# Editing a minibinder against a RelE/ParE family toxin

The target is a bacterial RelE/ParE family toxin from a type II toxin-antitoxin system, possibly a single domain of it. The binder is a helical protein of 91 residues.

Target sequence: MSYKIIPTEYFKQQVRRLQKSYPHIRNDLKGLSKILRQNHKAGRALGRGIYKIRLKSSDIPKGKRGGYRVITYVVDEEQKIRLLTIYIKPKKTTITDDEIMRIVQKEGLI

Starting design: EEDEEEKYKKKLKEKKFSKEELIEIFEDFFIVFLILRKEGLDIEEWVDNLEESEEYQKLLSKKFFEELKEFFKNYKGDNIEEYLKFVKKFI

Predicted starting complex, target first:
């Protein structure tokens, strides 16, 4: 029995935002479904059934680090995987990442 | 193609994360906090779950988790700079 994969409205909004820069993102997300069907707890555990999955982007050249980061929330009792958000890891690892801050601020302000 | 999960697990076993790698983990924690707050999910339970994790328990102190929980309990903002200033005290 496979877990049901449920994108949140916020996740869908982030996909639409990213598609402007990463036009093949929806095709790349088919790979996410494959990963989660094989292992509903794929990625790095962030506690409380929350995971971070690194997903390759076909719009990022081979040999470069990067790709999408997907935050999931796995609820075993309901056999559901909620897709909470998706983003691109910024090249800088500093505390001033505008892309992450926009995601955070939009969730908190709207 | 490199296996980032094998590299992470090896570094955890050796307990040799750079400051930059720890900051990335802290950034992940803040992102999760903001999502949980927006969704109305239990943040204190989540932090307790992180502390119980063998992965993070070996990497971060009990005092860190106590202070993280208190920070998230009281923090109403969304400024990653304020949060990172707080967590950098522990590295």
């Amino acid at each position: 029995m496979s877990y049901k994969i449920i994108p949140t409205e916020y996740f869908k909004q982030q996909v639409r935002r990213l598609q402007k820069s990463y036009p093949h993102i929806r095709n790349d997300l088919k790979g996410l479904s494959k990963i989660l069907r094989q292992n509903h707890k794929a990625g790095r555990a962030l506690g409380r059934g929350i995971y971070k999955i690194r997903l390759k982007s076909s719009d990022i050249p081979k040999g470069k680090r990067g790709g999408y980061r997907v935050i999931t929330y796995v609820v075993d009792e309901e056999q559901k995987i909620r897709l909470l958000t998706i983003y691109i890891k910024p090249k800088k690892t500093t505390i001033t990442d505008d892309e992450i801050m926009r995601i955070v601020q939009k969730e908190g302000l709207i | 193609e490199e296996d980032e999960e094998e590299k992470y697990k090896k570094k955890l076993k050796e307990k040799k994360f750079s400051k930059e790698e720890l900051i990335e983990i802290f950034e992940d924690f803040f992102i999760v906090f903001l999502i949980l707050r927006k969704e109305g999910l239990d943040i204190e339970e989540w932090v307790d779950n992180l502390e119980e994790s063998e992965e993070y328990q070996k990497l971060l102190s009990k005092k860190f988790f106590e202070e993280l929980k208190e920070f998230f309990k009281n923090y109403k903002g969304d400024n990653i700079e304020e949060y990172l200033k707080f967590v950098k005290k522990f590295i």

All structures and outcomes here are computed predictions, untested by experiment.

The starting design lays helix 2 across the target's strands. At its acidic end, binder E24, E27 and D28 form salt bridges among target R44, K52, R54 and K89. Farther along, binder I31, V32, I35 and L36 cover a largely nonpolar patch made of target L46, I50, L84, T85 and Y87. From helix 3, binder E45, W46 and N49 gather around target R48, while helix 1 reaches target R44 and R54.

Every edit is to the binder. Each variant is built from, and compared with, the best design so far, called the incumbent.

## 1. E24K and I31F

When introduced into this binder, E24K and I31F are predicted to impair binding. Binder E24 pairs with target K52 and R54, and binder I31 rests against target Y87. The variant cannot be placed reliably, so its contacts are unknown. Lysine may be repelled by its basic neighbours, or phenylalanine may be too bulky. The starting design remains the incumbent.

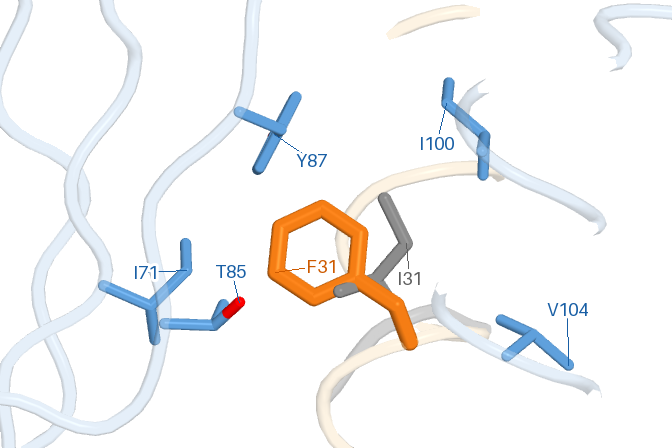
Binder I31F overlaid on the earlier pose, with the old side chain gray, the new one orange and target I71, T85, Y87, I100 and V104 blue. Dashes in these pictures mark polar contacts in a single prediction; the text follows the consensus of the predictions, so the two can differ.

## 2. E27K and E81D

Assuming the binder acquires E27K and E81D, the complex is expected to be less stable. Binder E27 forms a salt bridge with target K89, whereas binder E81 has no lasting partner. No dependable pose emerges. Turning an attractive pair into two positive charges is the likelier cause, though the edits are not separated. Neither is kept.

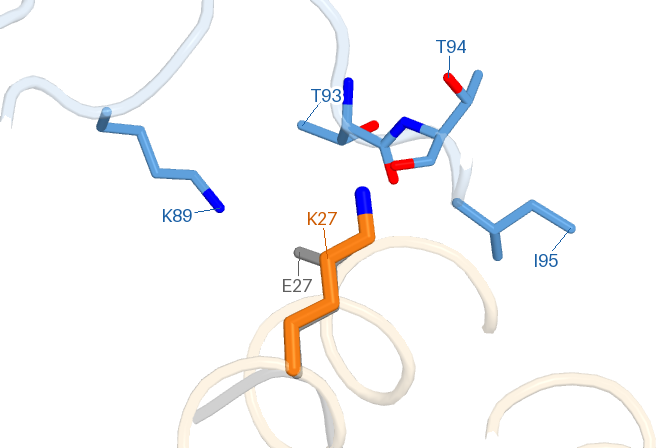
Binder E27K overlaid on the earlier pose, with target K89, T93, T94 and I95.

## 3. D28L and K38Y

For D28L and K38Y, the predicted consequence is that binding worsens. Binder D28 bridges target R44 and K52 and lies against target L46, while binder K38 makes no consistent contact. The variant's placement is uncertain. Leucine might suit target L46, but it cannot replace the salt bridges, which may explain the loss. The incumbent stands.

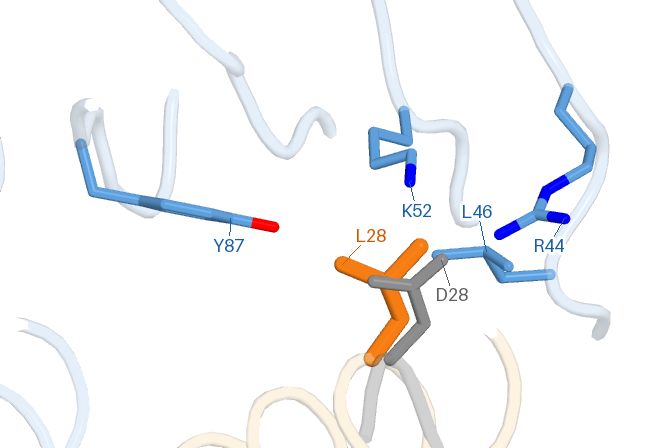
Binder D28L overlaid on the earlier pose, with target R44, L46, K52 and Y87.

## 4. E4W and E81H

Introduced together, E4W and E81H have essentially no effect on predicted binding. Binder E4 only grazes target R54 and R65, and the tryptophan finds no steady partner. Binder H81 gains a contact with target T94, but the pose shifts and binder E24 stops resting on target K89. These small changes may cancel. The edits are not carried forward.

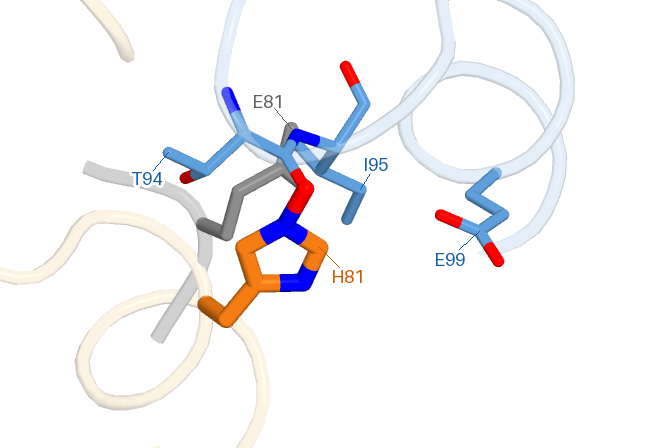
Binder E81H, with the old binder overlaid on the new pose, beside target T94, I95 and E99.

## 5. Y8F and I31V

With Y8F and I31V, the modelled complex is more stable. Both positions keep their partners: binder F8 lies against target R44, and binder V31 against target Y87. The pose shifts, and binder L50 loses touch with target L46. Removing a hydroxyl and shortening a nonpolar side chain may let the helices settle better, but the contacts do not explain the gain. This variant becomes the incumbent.

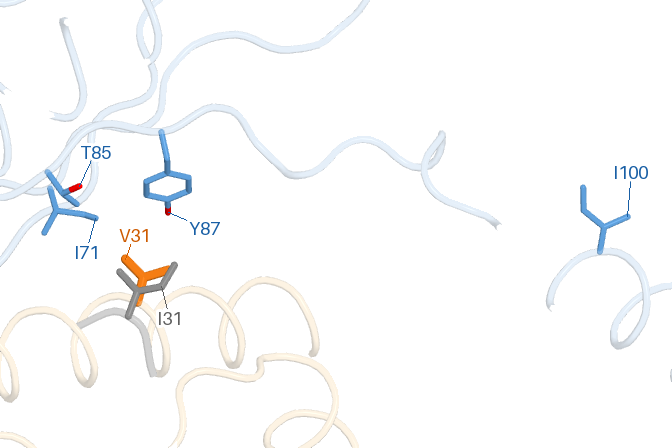
Binder I31V with target I71, T85, Y87 and I100.

## 6. E4L and E24K

The computed consequence of E4L and E24K is that binding worsens sharply. In the new incumbent, binder E4 forms a salt bridge with target R54, and binder E24 pairs with target K52 and K89. The variant has no trustworthy pose. Removing both acids and adding a lysine probably spoils the match to this basic surface. Both edits are dropped.

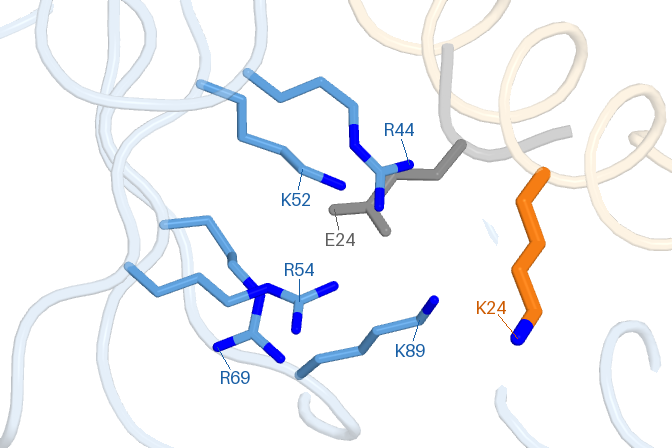
Binder E24K with target R44, K52, R54, R69 and K89.

## 7. L36F and E45L

When introduced into the incumbent, L36F and E45L are predicted to impair binding severely. Binder L36 lightly brushes target I50, and binder E45 lies along target R48 in a salt bridge. The new arrangement is unresolved. Leucine cannot pair with arginine's charge, and phenylalanine may crowd the nonpolar patch, so either could be responsible. Neither is retained.

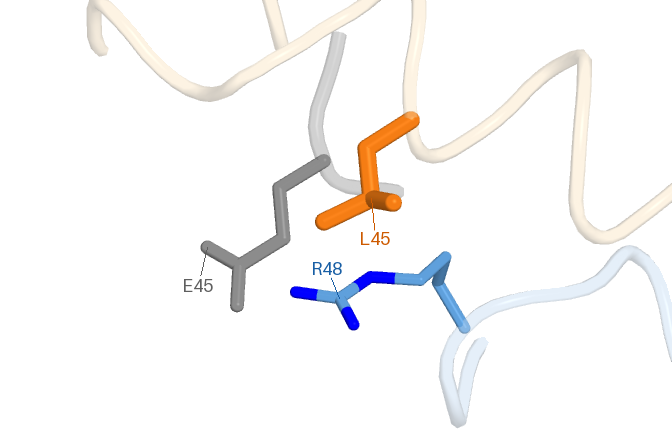
Binder E45L with target R48.

## 8. E4M and I25V

If the binder acquires E4M and I25V, the complex is expected to be far less stable. Methionine removes the charge that pairs binder E4 with target R54, while binder I25 has only a glancing contact with target R44. No reliable pose results. The lost salt bridge is a plausible cause, since the tolerated E4W came before that bridge had formed, but a shorter residue 25 might also loosen the binder's own packing. The incumbent is unchanged.

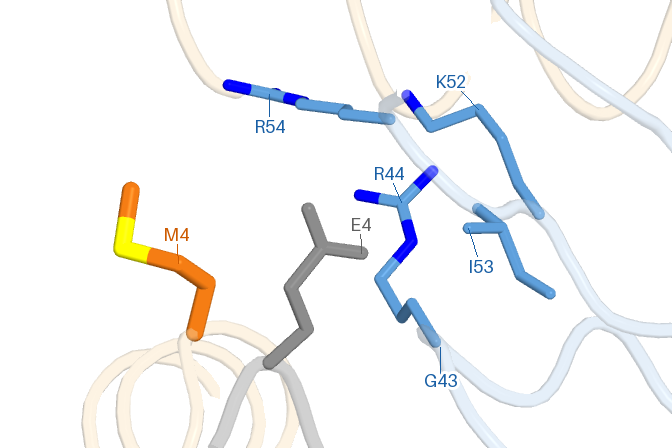
Binder E4M overlaid on the earlier pose, with target G43, R44, K52, I53 and R54.

## 9. I35K and K38D

For I35K and K38D, the prediction is much weaker binding. Binder I35 nestles against target I71, L84 and T85, and binder K38 now leans on target Y10. The variant's contacts cannot be assigned. Burying lysine's charge at position 35 is probably costly, and aspartate lacks the long carbon chain that lysine offers the tyrosine ring. Both edits are discarded.

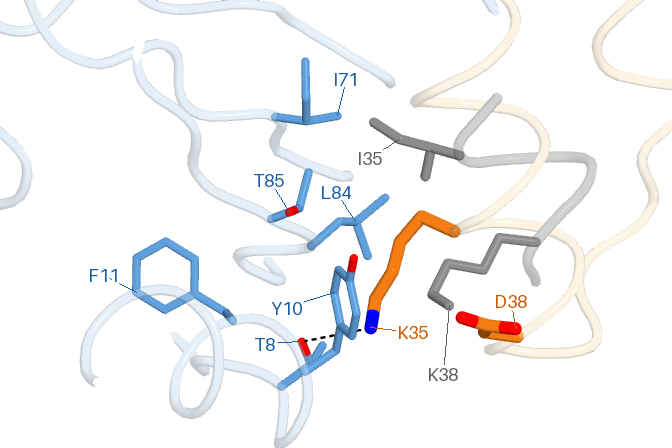
Binder I35K and K38D with target T8, Y10, F11, I71, L84 and T85.

## 10. E1D and Y56L

Placed in this binder, E1D and Y56L impair predicted binding. Binder E1 only skims target I35 and G43, whereas binder Y56 makes a hydrogen bond to the backbone of target A45. Neither replacement holds a contact. The pose shifts, bringing binder L84 against target I95. Leucine's side chain cannot form a hydrogen bond, which may outweigh that new contact. The incumbent stays.

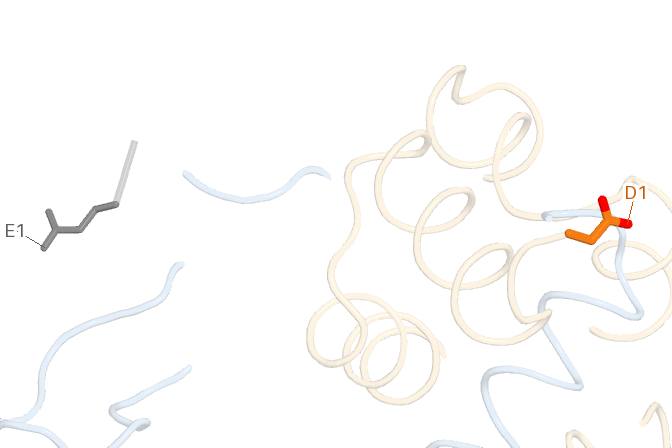
Binder E1D, with the old binder overlaid on the new pose and no target residue near enough to draw.

## 11. E4K and Y56M

Assuming the binder takes on E4K and Y56M, the complex is predicted to be much less stable. Binder E4 pairs with target R54, and binder Y56 bonds to the backbone of target A45. The variant finds no convincing pose. Lysine would face a like charge and methionine lacks tyrosine's hydroxyl, so both may contribute. Neither goes forward.

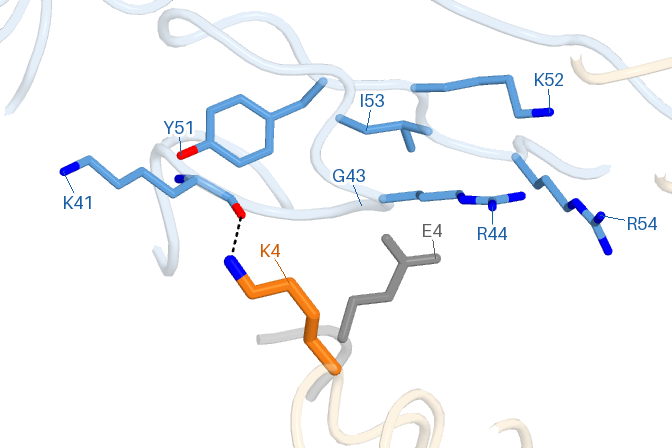
Binder E4K with target K41, G43, R44, Y51, K52, I53 and R54.

## 12. E5Y and V32P

The modelled consequence of E5Y and V32P is that binding worsens greatly. Binder E5 hydrogen-bonds to the backbone of target A45, and binder V32 sits against target L46 and I50. Where the variant would sit is unclear. Proline lacks the amide hydrogen a helix needs and probably distorts helix 2, although losing the bond from binder E5 may also matter. The incumbent holds.

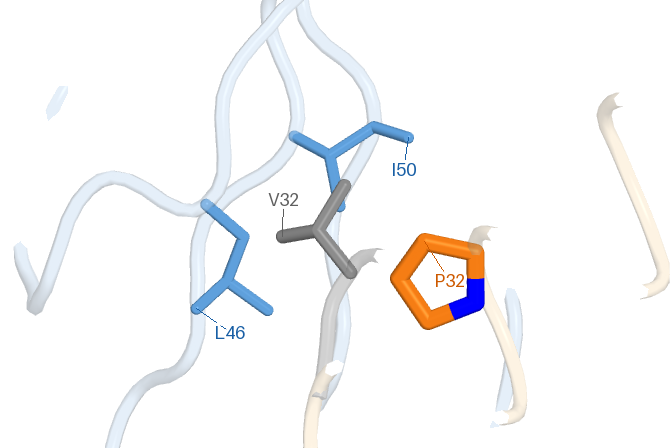
Binder V32P with target L46 and I50.

## 13. K38I and Q57S

When introduced into this binder, K38I and Q57S are predicted to improve binding greatly. Binder I38 lies against target Y10, as the lysine did, and binder residue 57 has no lasting contact before or after. As the pose shifts, binder I35 exchanges target I71 for target Y10, and binder E39 meets target T8. The two isoleucines plausibly give the aromatic ring a better, uncharged surface, though a contribution from Q57S cannot be excluded. This variant becomes the incumbent.

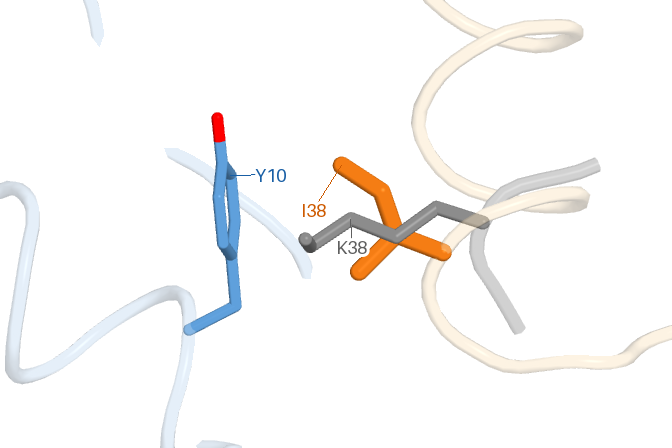
Binder K38I with target Y10.

## 14. E21D and I38K

With E21D and I38K, the computed complex is far less stable. Binder residue 21 has no steady partner in either form. Binder K38 still touches target Y10, but the pose shifts and binder I35 leaves that ring for target I71. Binder E4 loses its packing against target R54, while binder E5 regains its bond to the backbone of target A45. This partial reversal suggests that binder I38 matters, although E21D changes alongside it. Neither edit is kept.

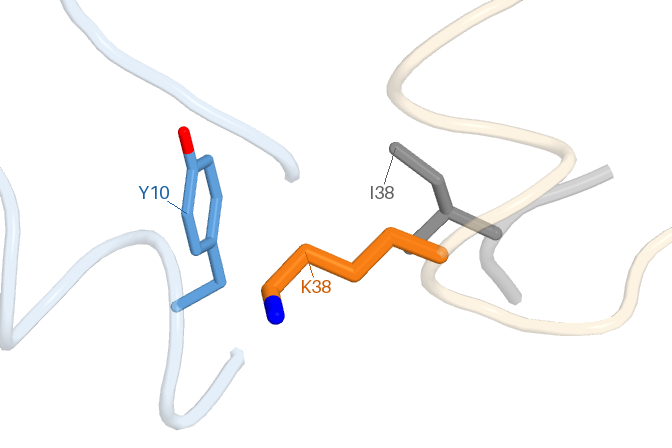
Binder I38K with target Y10.

## 15. E5M and I38K

For E5M and I38K, predicted binding worsens. Binder E5 is only marginally in touch with target K41, G43 and A45, whereas methionine settles against target R44 and A45. Binder K38 stays on target Y10, but binder E39 loses target T8. In the shifted pose, binder K19, L22 and I23 reach target D97, V104 and I100, respectively. These additions may partly offset the return of lysine. The incumbent remains.

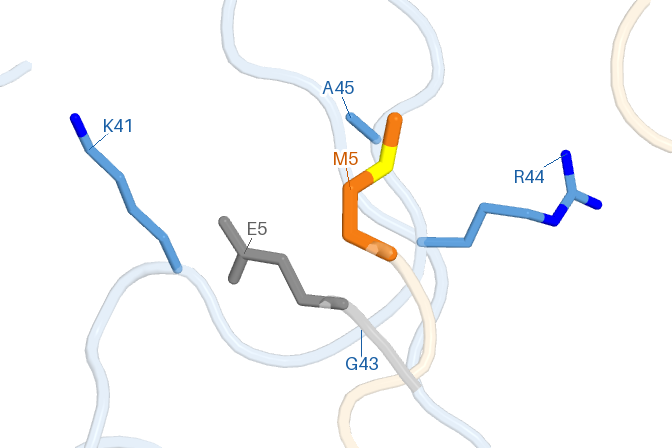
Binder E5M with target K41, G43, R44 and A45.

## 16. E5M and E39N

Introduced together, E5M and E39N are expected to impair binding severely. Binder M5 again lies against target R44 and A45, while binder N39 loses the glutamate's contact with target T8. Asparagine may be too short to reach, and removing two acids may weaken attraction to the basic target. The contacts alone hardly explain so large a loss. Both edits are set aside.

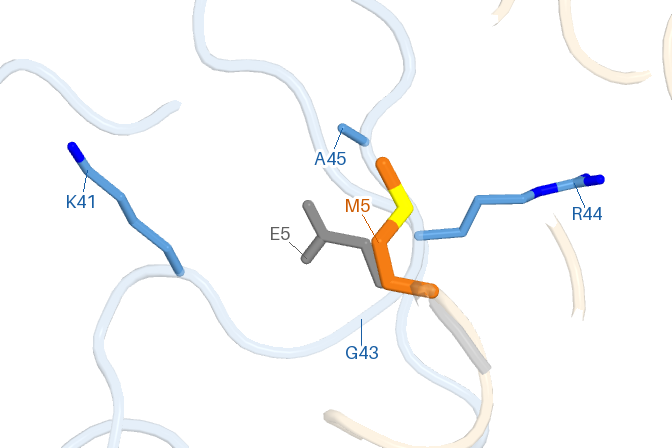
Binder E5M beside target K41, G43, R44 and A45.

## 17. I38K and E39N

Assuming the binder acquires I38K and E39N, the complex is predicted to be far less stable. Binder I38 and E39 contact target Y10 and T8, respectively, and neither replacement keeps a partner. The pose shifts, separating binder I35 from target Y10 and binder V31 from target Y87. This end of helix 2 therefore seems to help seat the neighbouring turns. The incumbent is retained.

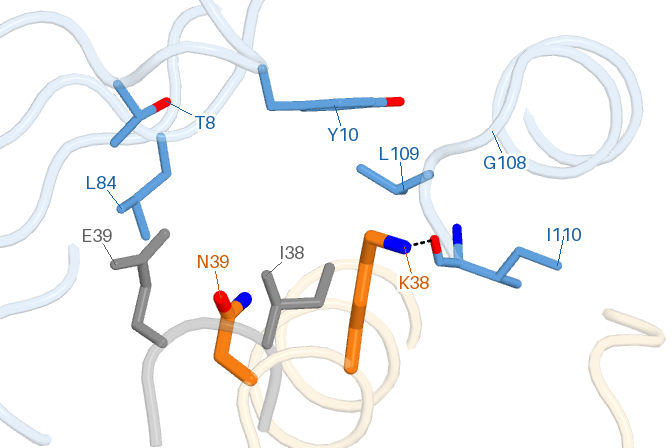
Binder I38K and E39N with target T8, Y10, L84, G108, L109 and I110.

## The final design

The best design overall is variant 13, which carries Y8F, I31V, K38I and Q57S. It is predicted to bind far better than the starting design, and its interface is modelled with confidence.

Final sequence: EEDEEEKFKKKLKEKKFSKEELIEIFEDFFVVFLILRIEGLDIEEWVDNLEESEEYSKLLSKKFFEELKEFFKNYKGDNIEEYLKFVKKFI

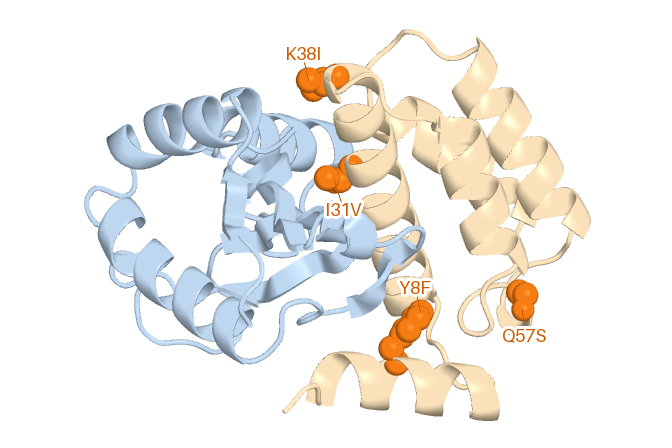
The whole final complex, with the target pale blue, the binder pale orange and the side chains that differ from the start as orange spheres.

## What this target wants from a binder

Because the edits come in pairs, preferences at single positions are inferences.

The predictions favor an unbroken helix with a compact nonpolar face: binder V31 on target Y87, binder V32 and L36 over the patch at target L46 and I50, and binder I35 on target Y10, L84 and T85. Beside target Y10, they favor isoleucine over lysine at binder position 38, followed by a glutamate that reaches target T8.

They also favor acids opposite the target's basic residues. Binder E4, E24, E27 and D28 engage target R44, K52, R54 and K89, and binder E45 pairs with target R48. Around this core, the aromatic binder F8 rests on target R44, while binder W46, N49 and Y56 hydrogen-bond to the backbone of target L46, R48 and A45, respectively. Binder W46 and N49 are never varied, so their value rests on the modelled structure alone.

The predictions disfavor variants that neutralize or reverse those acids, or that put a charge at binder position 35 or 38. The same goes for variants with phenylalanine at binder position 31 or 36, proline at 32, asparagine at 39, or a nonpolar replacement for binder Y56.